The target was an acyl carrier protein from Heyndrickxia, with the sequence: MELMMMRETISKENIRERVRDIVLNDFDDDPSEIKDDTLFVDDLGADWIDLSELAVELSDEFDLDIEEDEINKLVSIEKATDYIYEKQRKCREHLAIKLPRILEMRKQNKARG

The starting design was a 68-residue minibinder: SEEIEIIIIRDGRVVFGILEIKPNGFIRVRAFTERDGRPRREEYRGRARSREEAIQMAINFIREILDQ

Predicted starting complex, target first:
Amino acid sequence: MELMMMRETISKENIRERVRDIVLNDFDDDPSEIKDDTLFVDDLGADWIDLSELAVELSDEFDLDIEEDEINKLVSIEKATDYIYEKQRKCREHLAIKLPRILEMRKQNKARG
Amino acid sequence: SEEIEIIIIRDGRVVFGILEIKPNGFIRVRAFTERDGRPRREEYRGRARSREEAIQMAINFIREILDQ
């Protein structure tokens, strides 16, 4: 017997727009001057406090745990988007690989019960 | 790009597939499975003219893995 499940994942474009909205809310700069590759530190003058606060906001928005040593990956909208996209995808890959063992253990438990 | 997760379960085996569809029509299908307690990873690259064709190509690739 074969079962198939399909779902569309949250698109990278959806993530980008949500990241952009957070960044535009955090910085007073003209939104037209903030591009996907605009660097938060070099171009917008962000300091480590600004980046740490951005990391918290992104963690809350995307239900992630962004480690302190990974904050340096959040250097632009583009790079933050890439990071979030890959982090979410890797989490789902790990869960899916474990699914057959979980289902098999539940099947064996019912047979004993 | 667009990403579609495809999971096929057959006779207690599972393949977790991730189909990536790029705007230029290139696709990549990454398949993750477990065989004899060990993780296996397989990849297919191709070009599709439509979303529907891309999905069918991904399904075919995953079923080939299950046929092994």

The site comprised the target's N-terminal strand, Glu2 to Glu8, and a helical surface running from Tyr85 to around Pro100. The binder's first strand paired with the target strand through backbone hydrogen bonds. Its second strand lay against the helical surface, while its helix reached Glu2, Met4, Met6 and Glu8 of the target. All structures and outcomes described here were computed, and none was measured in an experiment. Each mutant was made from the best design so far, and its replacements were carried forward only where stated.

Ile59Tyr altered a position in the binder's helix that rested against target Met4. The modelled interaction became weaker, and the mutant could not be placed reliably on the target. The larger aromatic side chain may have fitted poorly between the helix and the target strand.

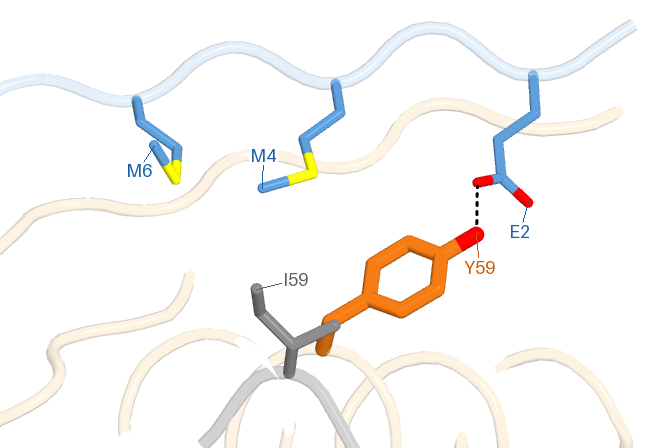
Ile59Tyr is shown with target Glu2, Met4 and Met6, with the old side chain in gray, the new one in orange and target residues in blue. Each close-up shows one of several predicted models, with close polar atoms joined by dashes; the discussion ignores those that don't recur across predictions.

Ile59Asp/Arg63His changed the same isoleucine along with an arginine that formed a salt bridge to target Glu2. The result was a weaker modelled interaction with an uncertain binding mode. A carboxylate beside target Met4 could have been costly to bury, although its effect was not separated from that of the histidine.

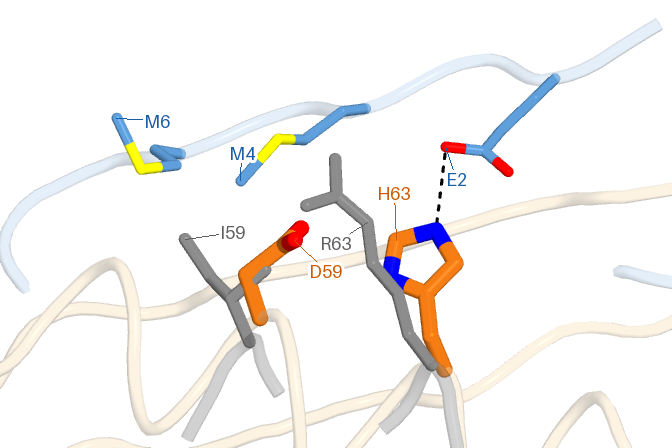
Ile59Asp/Arg63His is shown with target Glu2, Met4 and Met6.

In Ile9Ala/Gln56Arg, the isoleucine had paired through its backbone with target Leu3, and the glutamine had made no persistent contact. The modelled interaction was essentially unchanged. Ala9 kept the pairing, which needs no particular side chain, though hydrogen bonds from binder Glu3 to target Thr9 and from binder Asp11 to target Met1 were partly lost.

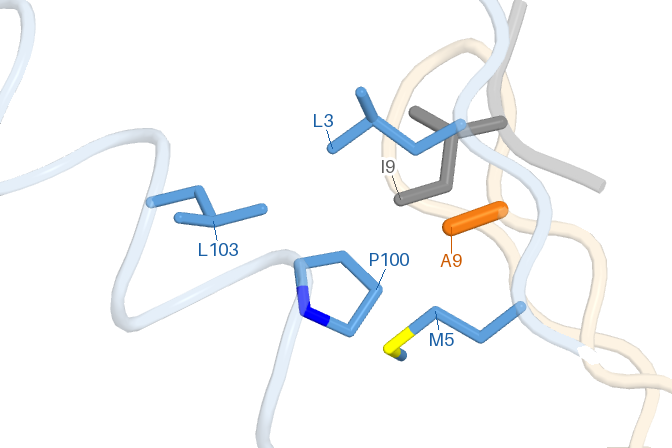
Ile9Ala is shown with target Leu3, Met5, Pro100 and Leu103.

Glu2Arg reversed the charge of a binder residue lying close to the likewise negative target Glu8. The strength of the modelled interaction stayed about the same. Arg2 formed a salt bridge with that glutamate, while binder Glu3 lost a hydrogen bond to target Thr9. An ion pair so near the chain end may have been too exposed to contribute much.

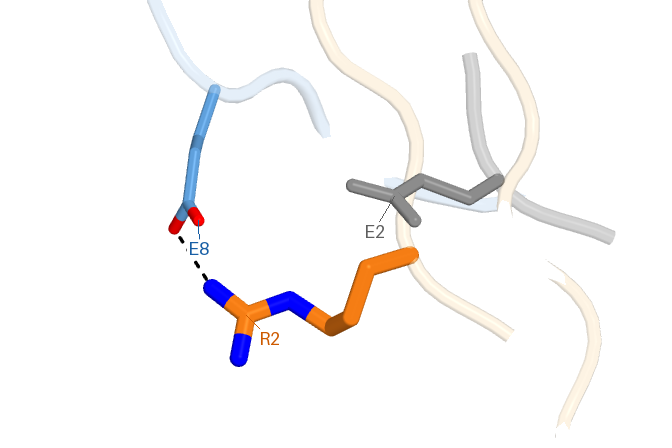
Glu2Arg is shown with target Glu8.

Ile4Val/Ile55Thr shortened a first-strand residue that grazed target Arg7 and Glu8 and a helix residue that leaned on target Met6. This made no appreciable difference to the modelled interaction. Both new residues kept these contacts, perhaps because valine and threonine share the beta-branched shape of isoleucine.

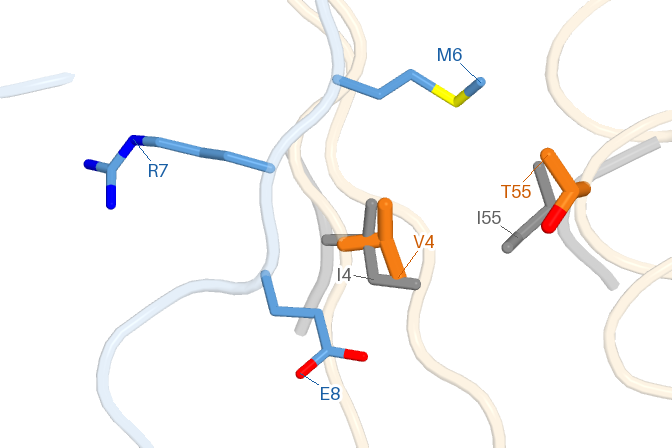
Ile4Val/Ile55Thr is shown with target Met6, Arg7 and Glu8.

Glu3Lys/Arg10Lys affected both ends of the binder's first strand, where Glu3 hydrogen-bonded to target Thr9 and Tyr85 and Arg10 formed a salt bridge with target Glu2. The modelled interaction weakened, and no dependable arrangement emerged. Lys3 may have been repelled by the nearby target Arg89 and Arg92, but either replacement could have contributed.

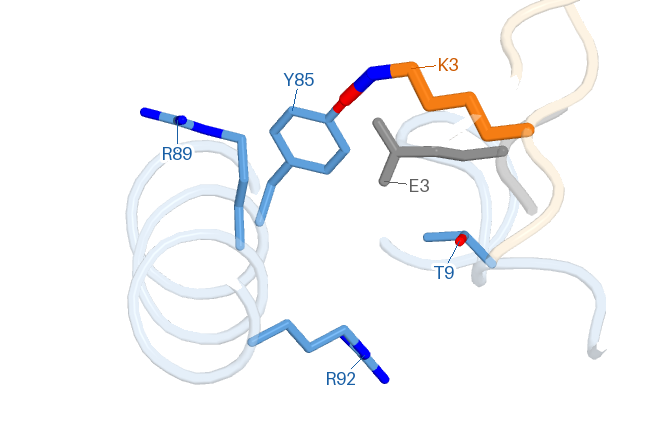
Glu3Lys is shown with target Thr9, Tyr85, Arg89 and Arg92.

Ile7Thr/Ile9Val replaced residues whose backbones paired with target Met5 and Leu3, respectively, with Ile7 also lying against the methionine. The modelled interaction held roughly steady. All these contacts persisted, suggesting that smaller beta-branched residues, which favor an extended backbone, sufficed to maintain the pairing.

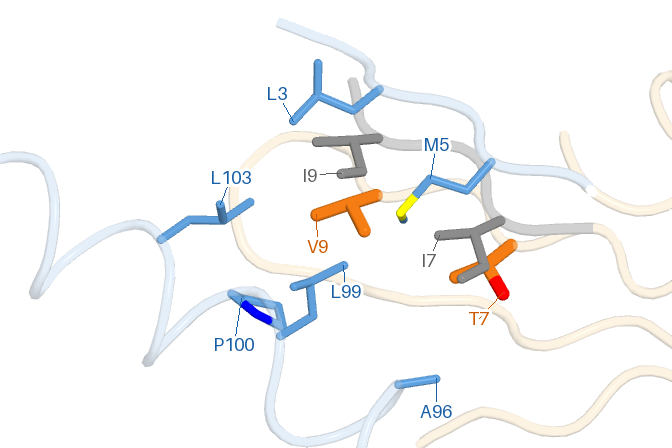
Ile7Thr/Ile9Val is shown with target Leu3, Met5, Ala96, Leu99, Pro100 and Leu103.

Val14Glu/Arg51His changed a second-strand valine touching target Pro100 and a helix arginine salt-bridged to target Glu8. This mutant had a weaker modelled interaction, and its position on the target was uncertain. A charge facing a nonpolar patch and the loss of an ion pair to a mostly neutral histidine were both plausible causes.

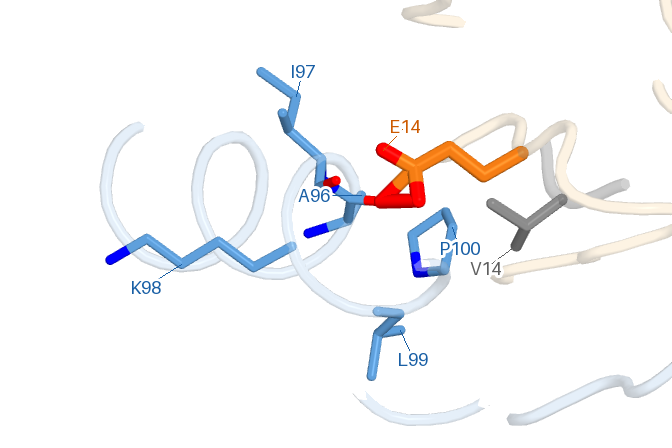
Val14Glu is shown with target Ala96 through Pro100.

Val14Trp put a large aromatic residue in place of the valine that touched target Pro100. The modelled interaction grew stronger, and the mutant became the best design so far. Trp14 spanned target Ala96, Ile97 and Pro100, so its indole ring probably covered nonpolar surface beyond the reach of valine. Binder Ile4 and Ile7 also gained contacts with target Met6 and Leu99, respectively. The improvement came even though binder Glu3 lost some hydrogen bonding to target Thr9 and binder Arg41 approached the like charge of target Arg89.

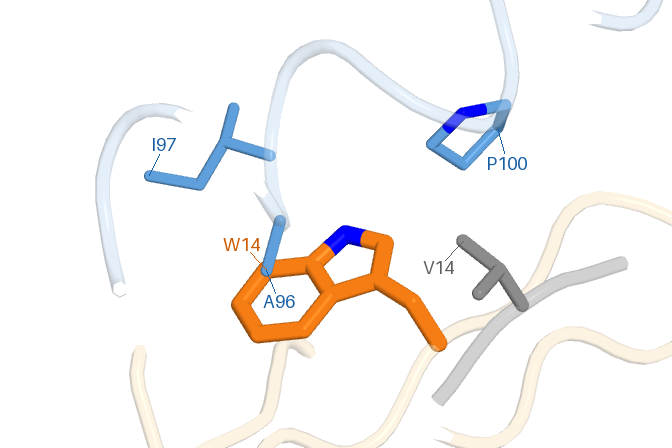
Val14Trp is shown with target Ala96, Ile97 and Pro100.

Phe16Arg/Ile55Ala removed a ring that lay against target Arg92, Glu93 and Ala96 and truncated the residue touching target Met6. The modelled interaction became much weaker, with no reliable placement of the binder. Arginine may have been repelled by target Arg89 and Arg92, and alanine may have been too short to keep the contact that threonine had preserved.

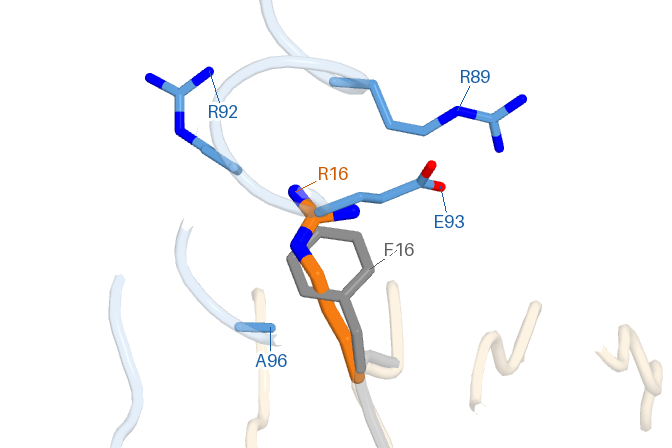
Phe16Arg, superimposed on the earlier design's pose, is shown with target Arg89, Arg92, Glu93 and Ala96.

Glu20Trp changed a second-strand residue that had no lasting contact with the target. The modelled interaction weakened. Trp20 found no partner either, and binder Glu5, Ile7 and Arg30 lost contacts with target Arg7, Leu99 and Tyr85, respectively. The effect was presumably indirect, since contacts at position 20 did not explain it.

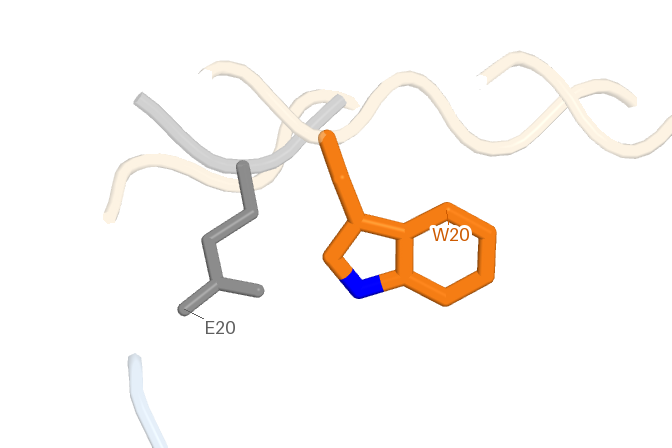
Glu20Trp is shown with no target residue near enough to be drawn.

In Glu3Gln/Ile6Ala, the glutamate had hydrogen-bonded to target Tyr85, touched Ser11 and paired with the Thr9 backbone, while the isoleucine had sat against target Met4 and Met6. A much weaker modelled interaction followed, and the new contacts could not be established. Alanine probably left the methionines poorly covered, although loss of the negative charge at position 3 may also have mattered.

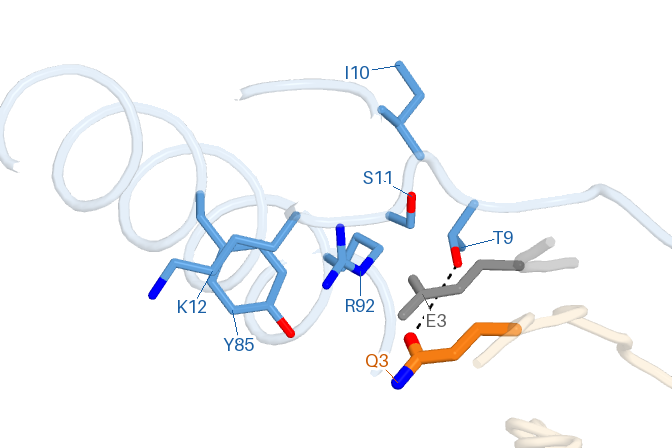
Glu3Gln is shown with target Thr9 through Lys12, Tyr85 and Arg92.

Ile18Pro replaced a second-strand residue in contact with target Arg89. It greatly weakened the modelled interaction and left the complex ill-defined. Proline lacks an amide hydrogen and restricts the backbone, so it probably distorted the binder's sheet in addition to changing a side-chain contact.

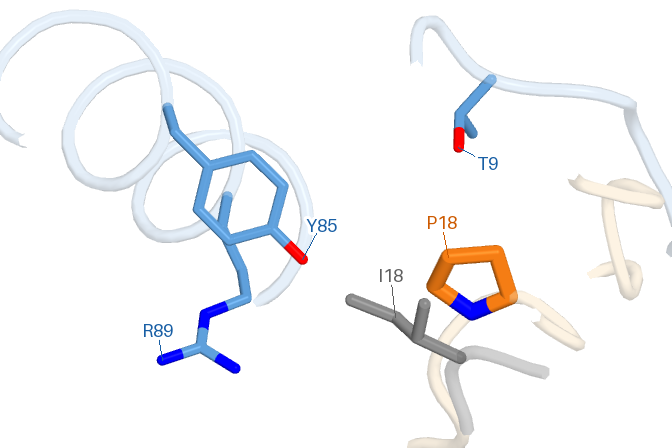
Ile18Pro, superimposed on the earlier design's pose, is shown with target Thr9, Tyr85 and Arg89.

Glu3Tyr/Ile59Tyr introduced tyrosines in place of the glutamate beside target Thr9, Ser11 and Tyr85 and the isoleucine against target Met4. The modelled interaction was far weaker, without a trustworthy binding mode. Tyr59 had already been unfavorable alone and probably contributed again, while the share of Tyr3 remained unknown.

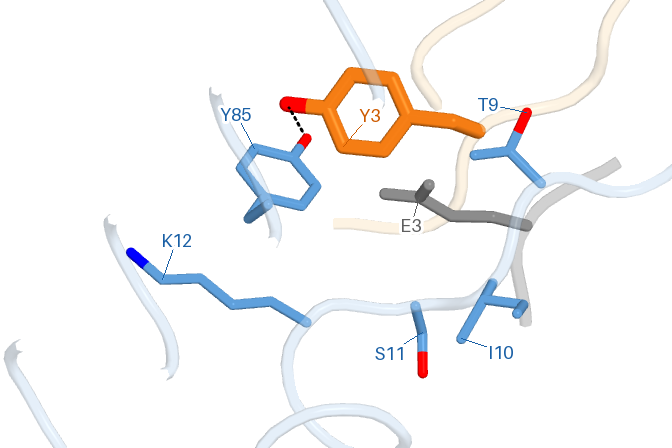
Glu3Tyr is shown with target Thr9 through Lys12 and Tyr85.

Ile9Val/Arg51Lys made two conservative replacements. Binder Ile9 by now touched target Leu99 and Pro100 as well as pairing with Leu3, and binder Arg51 formed the salt bridge to target Glu8. The modelled interaction strengthened, and both replacements were carried forward. Lys51 kept the bridge and Val9 additionally reached target Leu103, although binder Ile7 lost side-chain contact with target Met5 and Leu99, as did binder Ile18 with target Arg89. The strand may have settled differently against the helical surface. However, Ile9Val had brought no gain alongside Ile7Thr before Trp14 was present, so neither replacement could be credited alone.

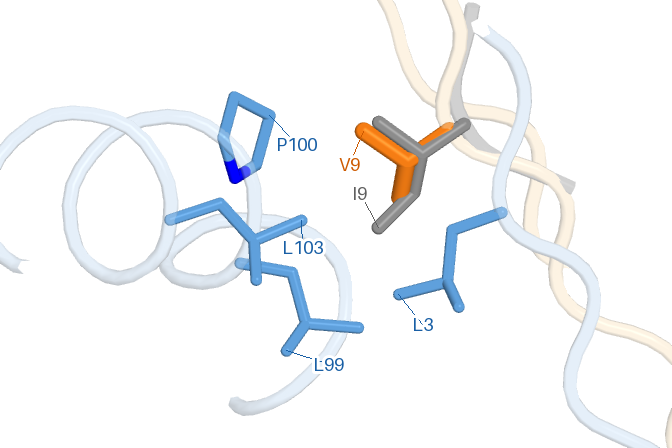
Ile9Val is shown with target Leu3, Leu99, Pro100 and Leu103.

Glu5Met/Val9Ser exchanged a glutamate salt-bridged to target Arg7 and Arg92 and the valine that touched target Leu99, Pro100 and Leu103. The modelled interaction weakened sharply, and the binder had no well-defined position. Methionine could not offset the charge of the arginines, and serine was probably a poor partner for the nonpolar patch, but their effects were not separated.

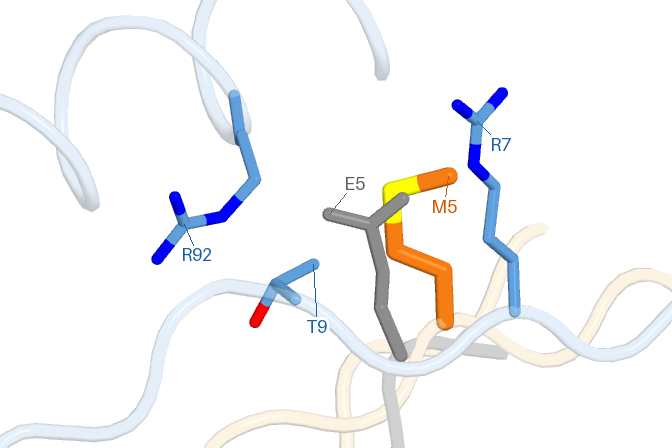
Glu5Met is shown with target Arg7, Thr9 and Arg92.

Arg13Gln/Arg41Leu removed two positive charges from the binder. Arg13 had only brushed target Pro100, whereas Arg41, on the fourth strand, had formed a salt bridge with target Glu93 while lying near Arg89. The modelled interaction became much weaker. Neither new residue engaged the target consistently, and binder Glu5 and Trp14 lost packing against target Arg7 and Ala96, respectively. The salt bridge may have been worth more than the relief of repulsion, though Gln13 could also have played a part.

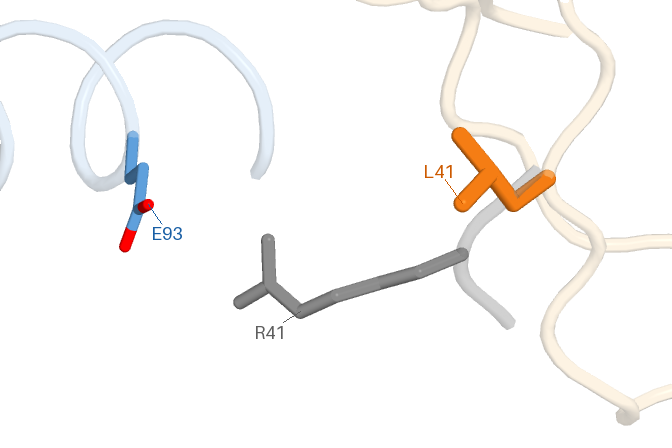
Arg41Leu is shown with target Glu93.

Phe16Leu/Arg63Asn replaced the ring lying across target Arg89, Arg92, Glu93 and Ala96 and the helix arginine paired with target Glu2. The outcome was a stronger modelled interaction, making this mutant the best design so far. Leu16 touched only target Arg92 and Glu93, and Asn63 made no persistent contact. Binder Ile8 and Arg10 lost their contacts with target Glu2, but Ile8 reached target Met1, and binder Val9 gained a backbone hydrogen bond to target Glu2 and packing against Leu3. Closer pairing at the target's N terminus may have outweighed the lost salt bridges, although the replacement responsible was not identified.

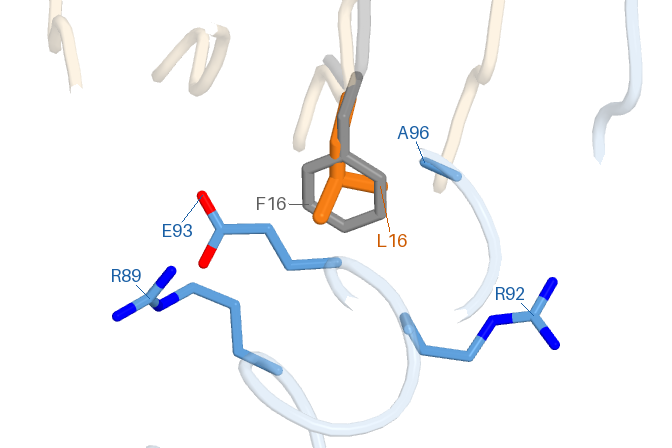
Phe16Leu is shown with target Arg89, Arg92, Glu93 and Ala96.

Ile6Glu/Ile59Arg put charged residues in place of two isoleucines that touched target Met4, with Ile6 also touching target Met6. The modelled interaction was greatly weakened, and no credible arrangement of the complex remained. Although the new residues could in principle have paired with each other, the methionines probably needed a nonpolar surface to lie against.

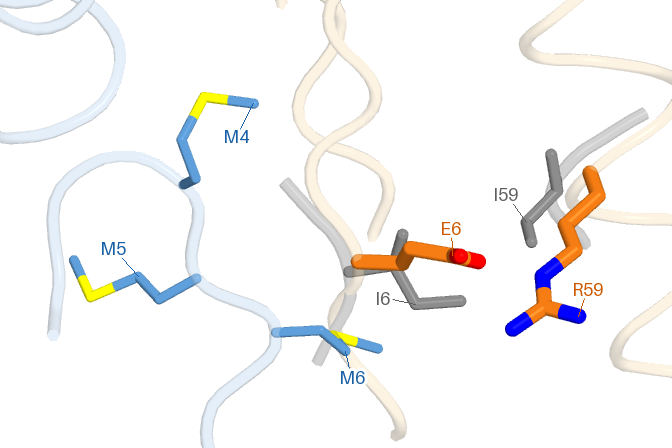
Ile6Glu/Ile59Arg is shown with target Met4, Met5 and Met6.

The best design overall carried Ile9Val/Val14Trp/Phe16Leu/Arg51Lys/Arg63Asn. Its interface was predicted with confidence, and its modelled interaction was much stronger than that of the starting design. Its sequence was: SEEIEIIIVRDGRWVLGILEIKPNGFIRVRAFTERDGRPRREEYRGRARSKEEAIQMAINFINEILDQ

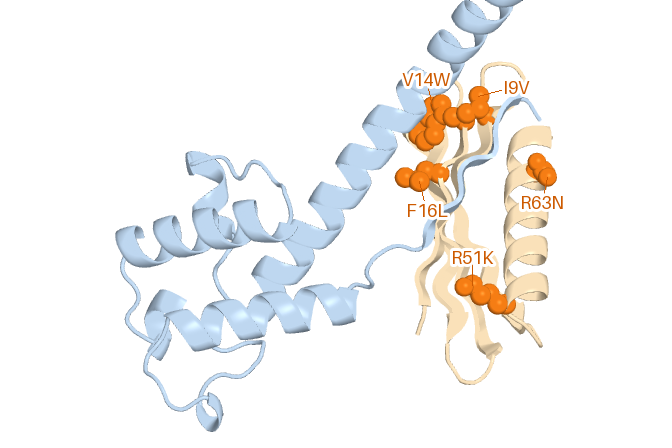
The whole final complex is shown with the target in pale blue, the binder in pale orange and side chains that differ from the start as orange spheres.

Taken together, the predictions favored a binder that paired a strand with the target's N-terminal strand, through positions 3, 5, 7 and 9, and covered the nonpolar surfaces on both sides. On one side, isoleucines at binder positions 6 and 59 met the target's Met4 and Met6 patch, and position 55 accepted isoleucine or threonine. On the other, valine at position 9 met target Leu99, Pro100 and Leu103, and tryptophan at position 14 covered target Ala96, Ile97 and Pro100. That tryptophan was the only gain traced to a single replacement. Position 16 accommodated a hydrophobic leucine or phenylalanine.

Among charged residues, the predictions favored keeping binder Glu3 beside target Tyr85, Glu5 between target Arg7 and Arg92, Arg41 near target Glu93, and lysine or arginine at position 51 opposite target Glu8, although this evidence came from double mutants. Salt bridges to target Glu2 appeared dispensable, and an extra one to target Glu8 brought no benefit. The predictions argued against tyrosine at position 59, proline at position 18 and tryptophan at position 20 and, less directly, against truncating Ile6 or placing charges at the hydrophobic positions 6, 14, 16 and 59.